# Side-chain substitutions in a minibinder for MT0489

Our target was the uncharacterized HTH-type transcriptional regulator MT0489 from Mycobacterium tuberculosis.

Target sequence: MAERIPAVTVKTDGRKRRWHQHKVERRNELVDGTIEAIRRHGRFLSMDEIAAEIGVSKTVLYRYFVDKNDLTTAVMMRFTQTTLIPNMIAALSADMDGFELTREIIRVYVETVAAQPEPYRFVMANSSASKSKVIADSERIIARMLAVMLRRRMQEAGMDTGGVEPWAYLIVGGVQLATHSWMSDPRMSSDELIDYLTMLSWSALCGIVEAGGSLEKFREQPHPSPIVPAWGQV

Starting binder: MEIIPVEFDGEAHLIIATDDGKFINISLEEFLKNHAEQKGIDLDELIEELEKSGLLNKDGQQDLDDIKVLAEKLLD

The two are predicted to dock like this:
């Protein structure tokens, strides 16, 4: 079956656009209040406790959010829209190249998530199904931006770009999972994490460049084991 | 110029990869408003033109691929 991109509503009547805009503004205020409530009291707040902390009735909160899963999704999307995506846009747009750019992109991601962990903690506490979709949606946006950047740079260098999508998804998914695993049980500094993630990502990119991005070249070149005596070369 | 259509909490946005290697994020509504201003018409007039041309559905429901096509045509 073909996967379809979800439809969005475009408000075409000026009165409907104005009413929609006011409702969105109020909805965002409630989401921002929820993020602050999580910061003060932790991730296991009920809808009643959230309403009390924000200073609104439960009825008001349910006017904007069908249930806690709806609010959870809105919290993560608010963080994605207002913090994560703008920071990633700045990192991907940085006037750097090569290793420095790779490290900067990874550093900005790790530091952005570590500085405001509440949206992610709330998502992880509240639903496996909601958690899976909302995290995948933000990863997809970042991976698409990275794929566009990789395609441009590799095309400018005359390389094959057939792999940019799977490479971008692998890097973004791996960095995301490693960062969130690290935040749950930190066993190294954030600088060490950033350096380890950069080591893997940069080494992979260098290997890709060695083959000119070409799957054909990659299949034809030798793949010797590294010179590590315990790893199969004595 | 490449365009990544995205949805944030039910609202359409465009992440635009500009030719100088940078990215910008703009809501679809603000994008259309800016285009209408450049044409010297109001947003309602632009929406009516887009509905007549078939780039916007009259029911207001668009998938993200259609929004990408719309944005590409307006930037062209």
């Amino acid at each position: 079956m073909a996967e379809r991109i979800p439809a969005v509503t475009v408000k075409t009547d000026g009165r409907k656009r104005r009413w929609h805009q006011h409702k969105v503004e109020r909805r965002n205020e409630l989401v921002d209040g929820t993020i602050e409530a999580i910061r003060r009291h932790g991730r296991f707040l009920s809808m009643d406790e959230i309403a009390a902390e924000i200073g609104v009735s439960k009825t008001v909160l349910y006017r904007y959010f069908v249930d806690k899963n709806d609010l959870t999704t809105a919290v993560m999307m608010r963080f994605t829209q207002t913090t994560l995506i703008p920071n990633m846009i700045a990192a991907l747009s940085a006037d750097m190249d090569g290793f420095e750019l790779t490290r900067e992109i990874i550093r900005v991601y790790v530091e952005t998530v570590a500085a405001q962990p509440e949206p992610y903690r709330f998502v992880m506490a509240n639903s496996s199904a909601s958690k899976s979709k909302v995290i995948a949606d933000s990863e997809r946006i970042i991976a698409r931006m990275l794929a566009v950047m990789l395609r441009r740079r590799m095309q400018e260098a005359g390389m094959d770009t057939g792999g940019v999508e799977p490479w971008a998804y692998l890097i973004v998914g791996g960095v995301q999972l490693a960062t969130h695993s690290w935040m749950s049980d930190p066993r190294m500094s954030s600088d060490e994490l950033i350096d380890y993630l950069t080591m893997l990502s940069w080494s992979a990119l260098c290997g890709i460049v060695e083959a000119g991005g070409s799957l054909e070249k990659f299949r034809e070149q030798p793949h010797p084991s590294p010179i590590v005596p315990a790893w199969g070369q004595v | 110029m490449e365009i990544i259509p995205v949805e944030f909490d039910g609202e359409a946005h465009l992440i635009i990869a500009t030719d100088d290697g940078k990215f910008i994020n703009i809501s679809l509504e603000e994008f259309l408003k800016n285009h209408a201003e450049q044409k010297g018409i109001d947003l309602d007039e632009l929406i009516e033109e887009l509905e007549k041309s078939g780039l916007l559905n009259k029911d207001g429901q668009q998938d993200l691929d259609d929004i990408k096509v719309l944005a590409e045509k307006l930037l062209d």

All structures and binding changes here were computed predictions, not measurements.

## 1. F8I

With F8I in place, the binder was predicted to bind far worse. Phe8, on its first strand, had rested against target Met77, Gln81, Ile85 and Ile141. Isoleucine lost touch with Ile85 and Ile141, suggesting that this hydrophobic patch needed the ring's reach. The starting design remained the incumbent, our best so far.

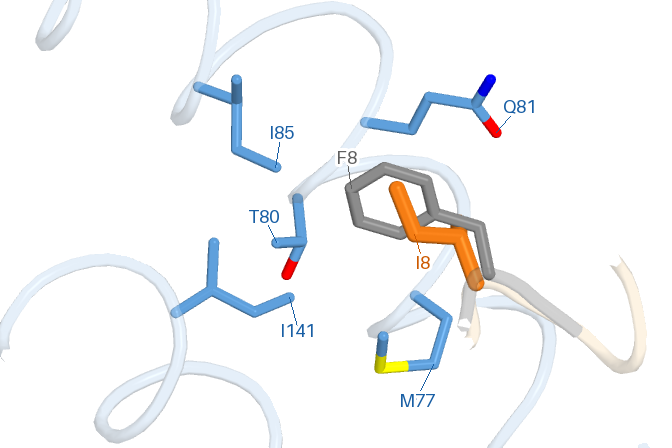
F8I, old side chain gray and new orange, with target Met77, Gln81, Ile85 and Ile141 in blue. Here and below, any dashes link polar atoms that lie close in one sampled model; the description keeps to bonds found in a majority of the models.

## 2. I67W

Predicted binding after I67W was weaker, so the incumbent stayed. On the binder's third helix, tryptophan pressed against target Val8, which isoleucine had only grazed. Elsewhere, though, binder Phe8 lost target Met77, so the extra bulk may have disturbed the wider fit.

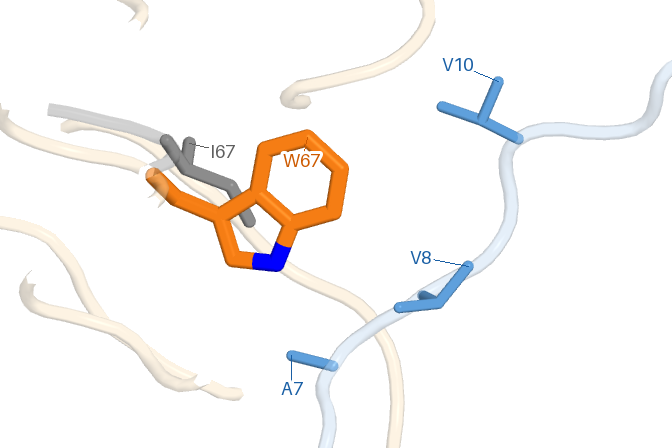
I67W with target Ala7, Val8 and Val10.

## 3. D9S/D63T

Following D9S/D63T, the modelled complex was less stable, and neither loop substitution was kept. Binder Ser9 gave up aspartate's salt bridge to target Arg27, while binder Thr63 met target Ala2 in a shifted pose. Losing that charge pair may have hurt, but we could not separate the two effects.

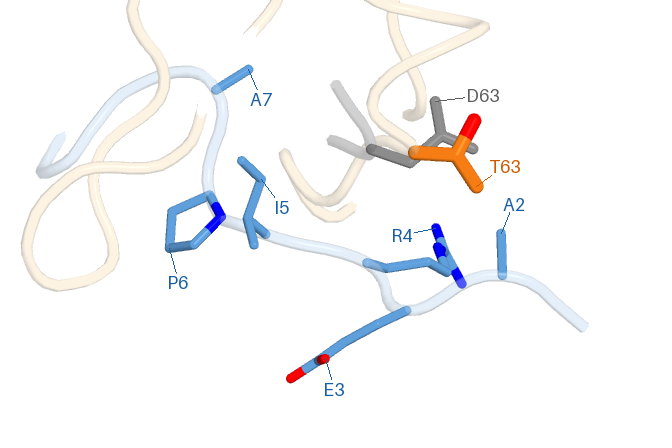
D63T with target Ala2 through Ala7.

## 4. D9N/Q62K

D9N/Q62K slightly strengthened predicted binding and became the incumbent. Binder Asn9 traded the salt bridge for hydrogen bonds to target Arg27 and the Ala74 backbone; an amide can both donate and accept. In another binder loop, Lys62 lost glutamine's contacts with target Val8 and Val10. Neither substitution could be credited alone.

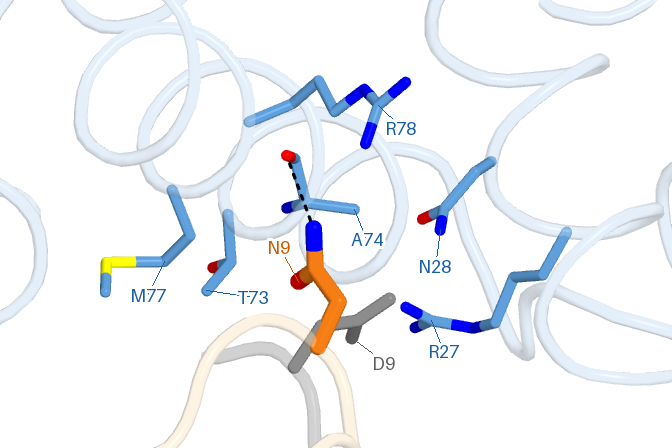
D9N with target Arg27, Ala74 and Met77.

## 5. N25F

Basically, N25F pushed predicted binding upward, and we carried it forward. On the binder's third strand, asparagine had only brushed target Ile85 and Ile89. Phenylalanine settled against target Ile85 and Ile141, probably covering that greasy surface better than a small polar group could. The pose also moved: binder Glu7 gained a salt bridge to target Lys133, while binder Asn9 lost its bond to target Arg27.

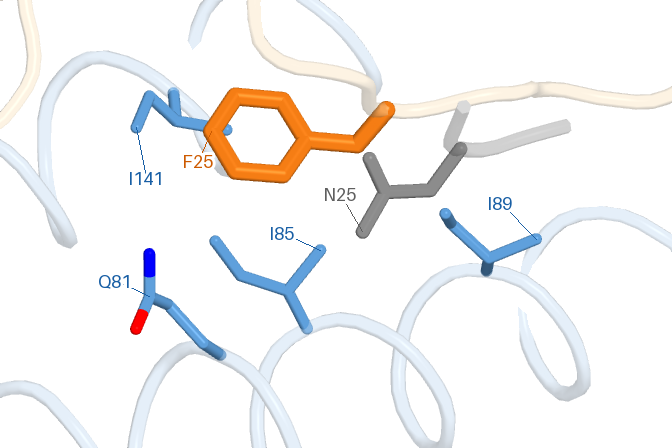
N25F with target Gln81, Ile85, Ile89 and Ile141.

## 6. F25M/I47W

F25M/I47W was expected to weaken the complex and was set aside. Binder Met25 kept the ring's partners, while Trp47, on the second helix, left target Thr12 for Ile5, Pro6, Val8 and Thr9. The binder repositioned, and its Phe8 lost target Met77 and Val134. Either methionine's flexibility or tryptophan's bulk could have been responsible.

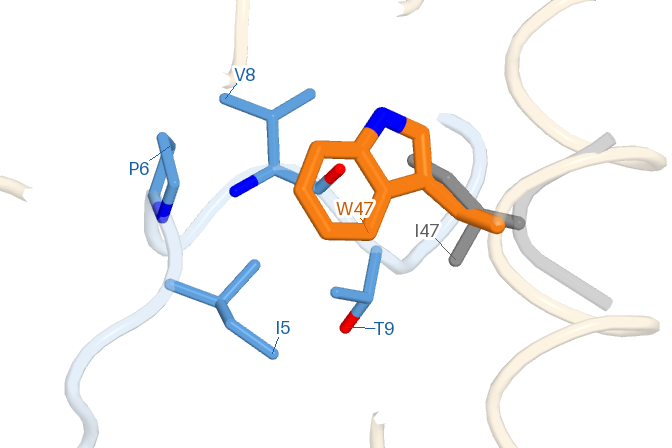
I47W with target Ile5, Pro6, Val8 and Thr9, the old binder overlaid on the new pose.

## 7. E2D

With E2D in place, the binder was predicted to bind about as well, and the incumbent stayed. Shortening this first-strand side chain moved its salt bridge from target Arg151 to Arg152. Apparently either acid could find a partner there.

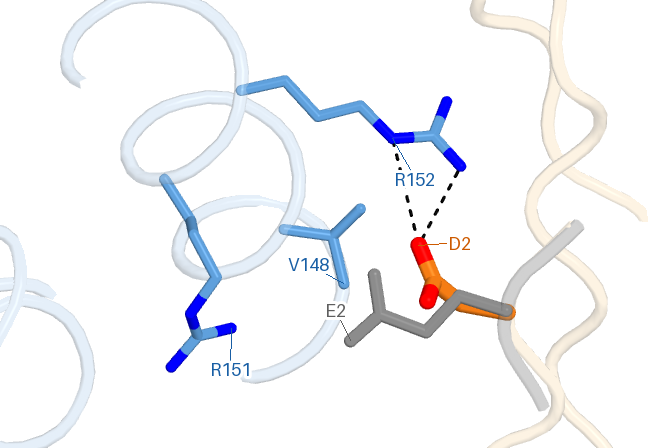
E2D with target Val148, Arg151 and Arg152.

## 8. P5D

Computed binding after P5D was weaker, so proline remained. Both residues, on the binder's first strand, merely skimmed target Arg144, so local contacts offered no explanation. The pose changed, however, separating binder Glu7 from target Lys133; perhaps proline's rigidity had helped position the strand.

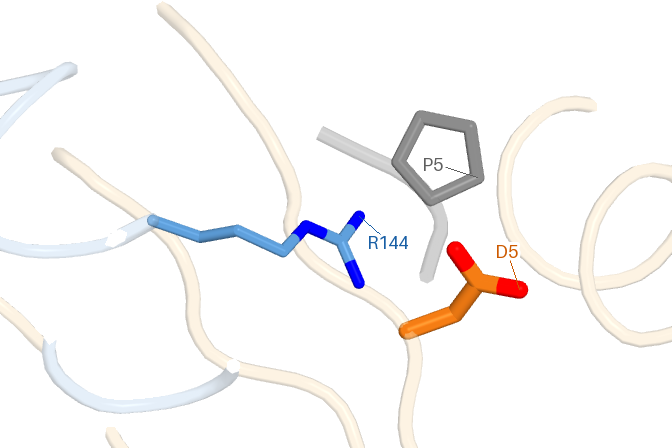
P5D with target Arg144.

## 9. I4R/F8N/D59W

Following I4R/F8N/D59W, the complex was predicted to be far less stable, and the variant was dropped. It could not be placed reliably on the target, leaving us only the old contacts. Binder Ile4, on the first strand, and Asp59, in a loop, had been marginal, whereas Phe8 had nestled among target Met77, Thr80, Gln81, Val134, Asp137 and Ile141. Given F8I, the missing ring was the likeliest cause, although this variant did not isolate it.

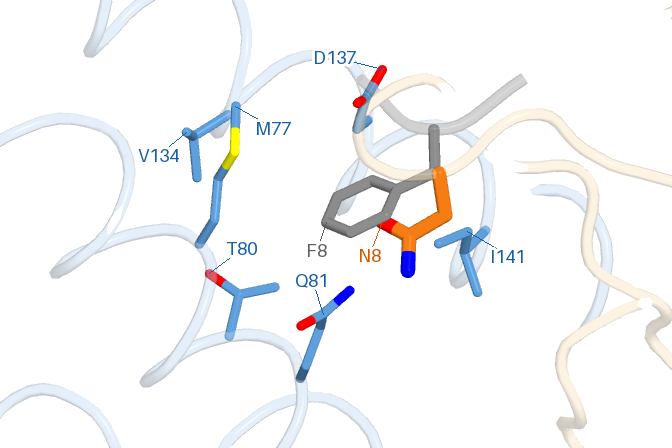
F8N with target Met77, Thr80, Gln81, Val134, Asp137 and Ile141.

## 10. M1P/N9S

M1P/N9S left predicted binding about as it was and was not adopted. The binder's first residue made no lasting contact in either form. Its Ser9 lost target Val134 but kept Met77 and the hydrogen bond to Asp137. That bond used the binder's backbone, which may explain the tolerance.

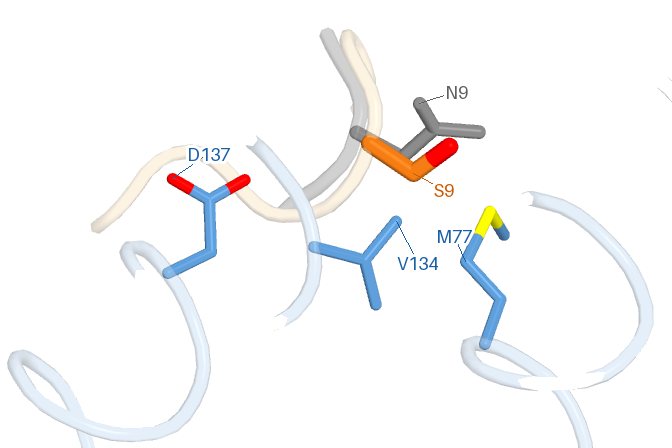
N9S with target Met77, Val134 and Asp137.

## 11. E7M/K22Y/D44H

E7M/K22Y/D44H hardly moved predicted binding, and the incumbent held. Binder Met7 and His44, the latter on the second helix, exchanged salt bridges to target Lys133 and Arg17 for contacts with Pro6 and Thr12. On the binder's third strand, Tyr22 only grazed target Ser93, as lysine had. In the altered pose, new salt bridges from binder Glu11 and Glu29 to target Arg4 may have compensated.

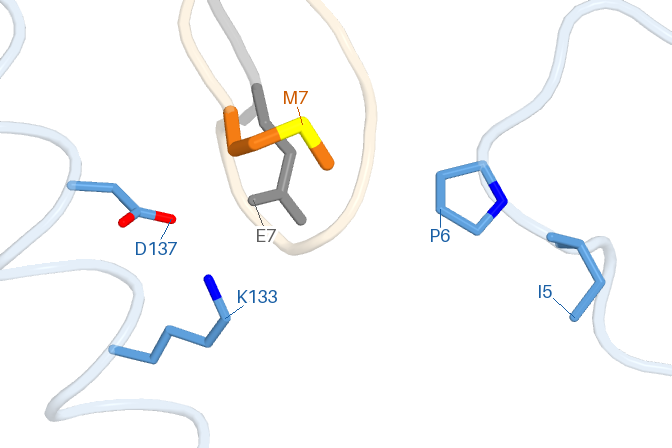
E7M with target Ile5, Pro6, Lys133 and Asp137.

## 12. K62Q/D63T/D66E

K62Q/D63T/D66E was expected to strengthen the complex and became the incumbent. Where binder Lys62 had leaned on target Ala7, Gln62 formed a hydrogen bond with target Ile5, backbone to backbone. Binder Thr63 reached target Ala2, unlike aspartate, while position 66, on the third helix, still made no lasting contact.

The shifted pose seemed to hold the target's N-terminal segment better. D63T had also appeared in a losing variant, a reminder that these outcomes belonged to combinations.

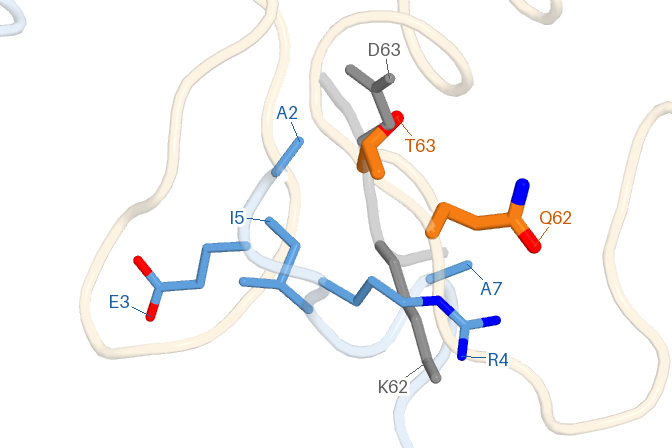
K62Q/D63T with target Ala2, Glu3, Arg4, Ile5 and Ala7.

## 13. N9S/Q62F

With N9S/Q62F in place, the binder was predicted to bind worse, and neither was kept. Its Ser9 again lost target Val134, while its Phe62 retained the backbone bond and added target Ala7. Nearby, binder Asp59 lost a salt bridge to target Arg4, and binder Gln61 left target Pro6. Since serine had been tolerated earlier, the ring may have unsettled this loop.

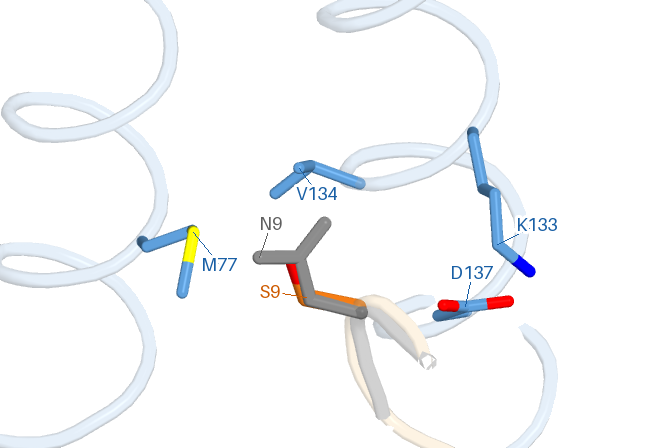
N9S with target Met77, Lys133, Val134 and Asp137.

## 14. E7I

Predicted binding after E7I was slightly weaker, so glutamate stayed. Isoleucine, on the binder's first strand, kept contact with target Ile5 and removed a negative charge near target Glu3, but sacrificed the salt bridge to target Lys133. The loss perhaps just outweighed the relief.

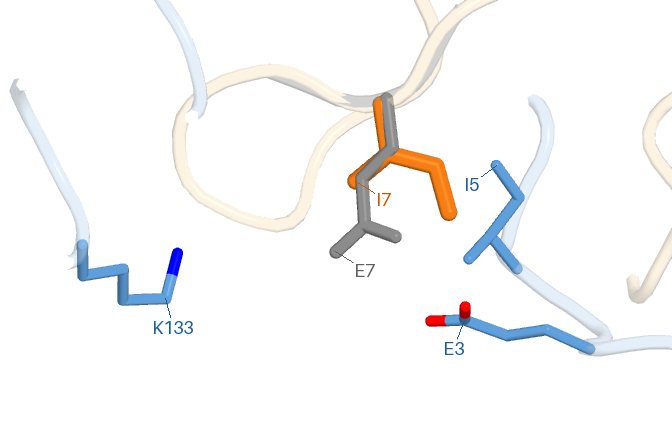
E7I with target Glu3, Ile5 and Lys133.

## What the predictions favored

The best design was variant 12, predicted to bind far better than the start, with a confidently modelled interface. It carried D9N/N25F/D63T/D66E, position 62 having returned to glutamine.

Final binder: MEIIPVEFNGEAHLIIATDDGKFIFISLEEFLKNHAEQKGIDLDELIEELEKSGLLNKDGQQTLDEIKVLAEKLLD

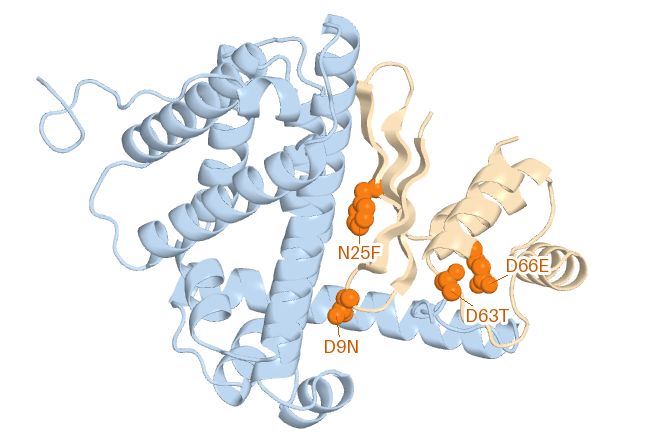
The final complex, target pale blue and binder pale orange, with side chains that differ from the start as orange spheres.

So what did this target want? The predictions favored aromatic rings at binder positions 8 and 25, against the helical surface around target Ile141. Binder Val6, Ile15 and Phe23 extended that hydrophobic cover, although they were never varied. The favored pose also held the target's N-terminal segment through backbone hydrogen bonds from binder Ala12 and the loop around Gly60 to Gln62, with Thr63 alongside.

At the binder's edges, the predictions accepted either acid at position 2, mildly preferred glutamate to isoleucine at 7, and leaned toward asparagine at 9. They argued against shrinking Phe8, replacing Pro5 with aspartate or putting tryptophan at 67, and less certainly against large aromatics at 47 and 62. Added bulk was favored where it covered the target's hydrophobic helices, but not where it was tried against the N-terminal segment.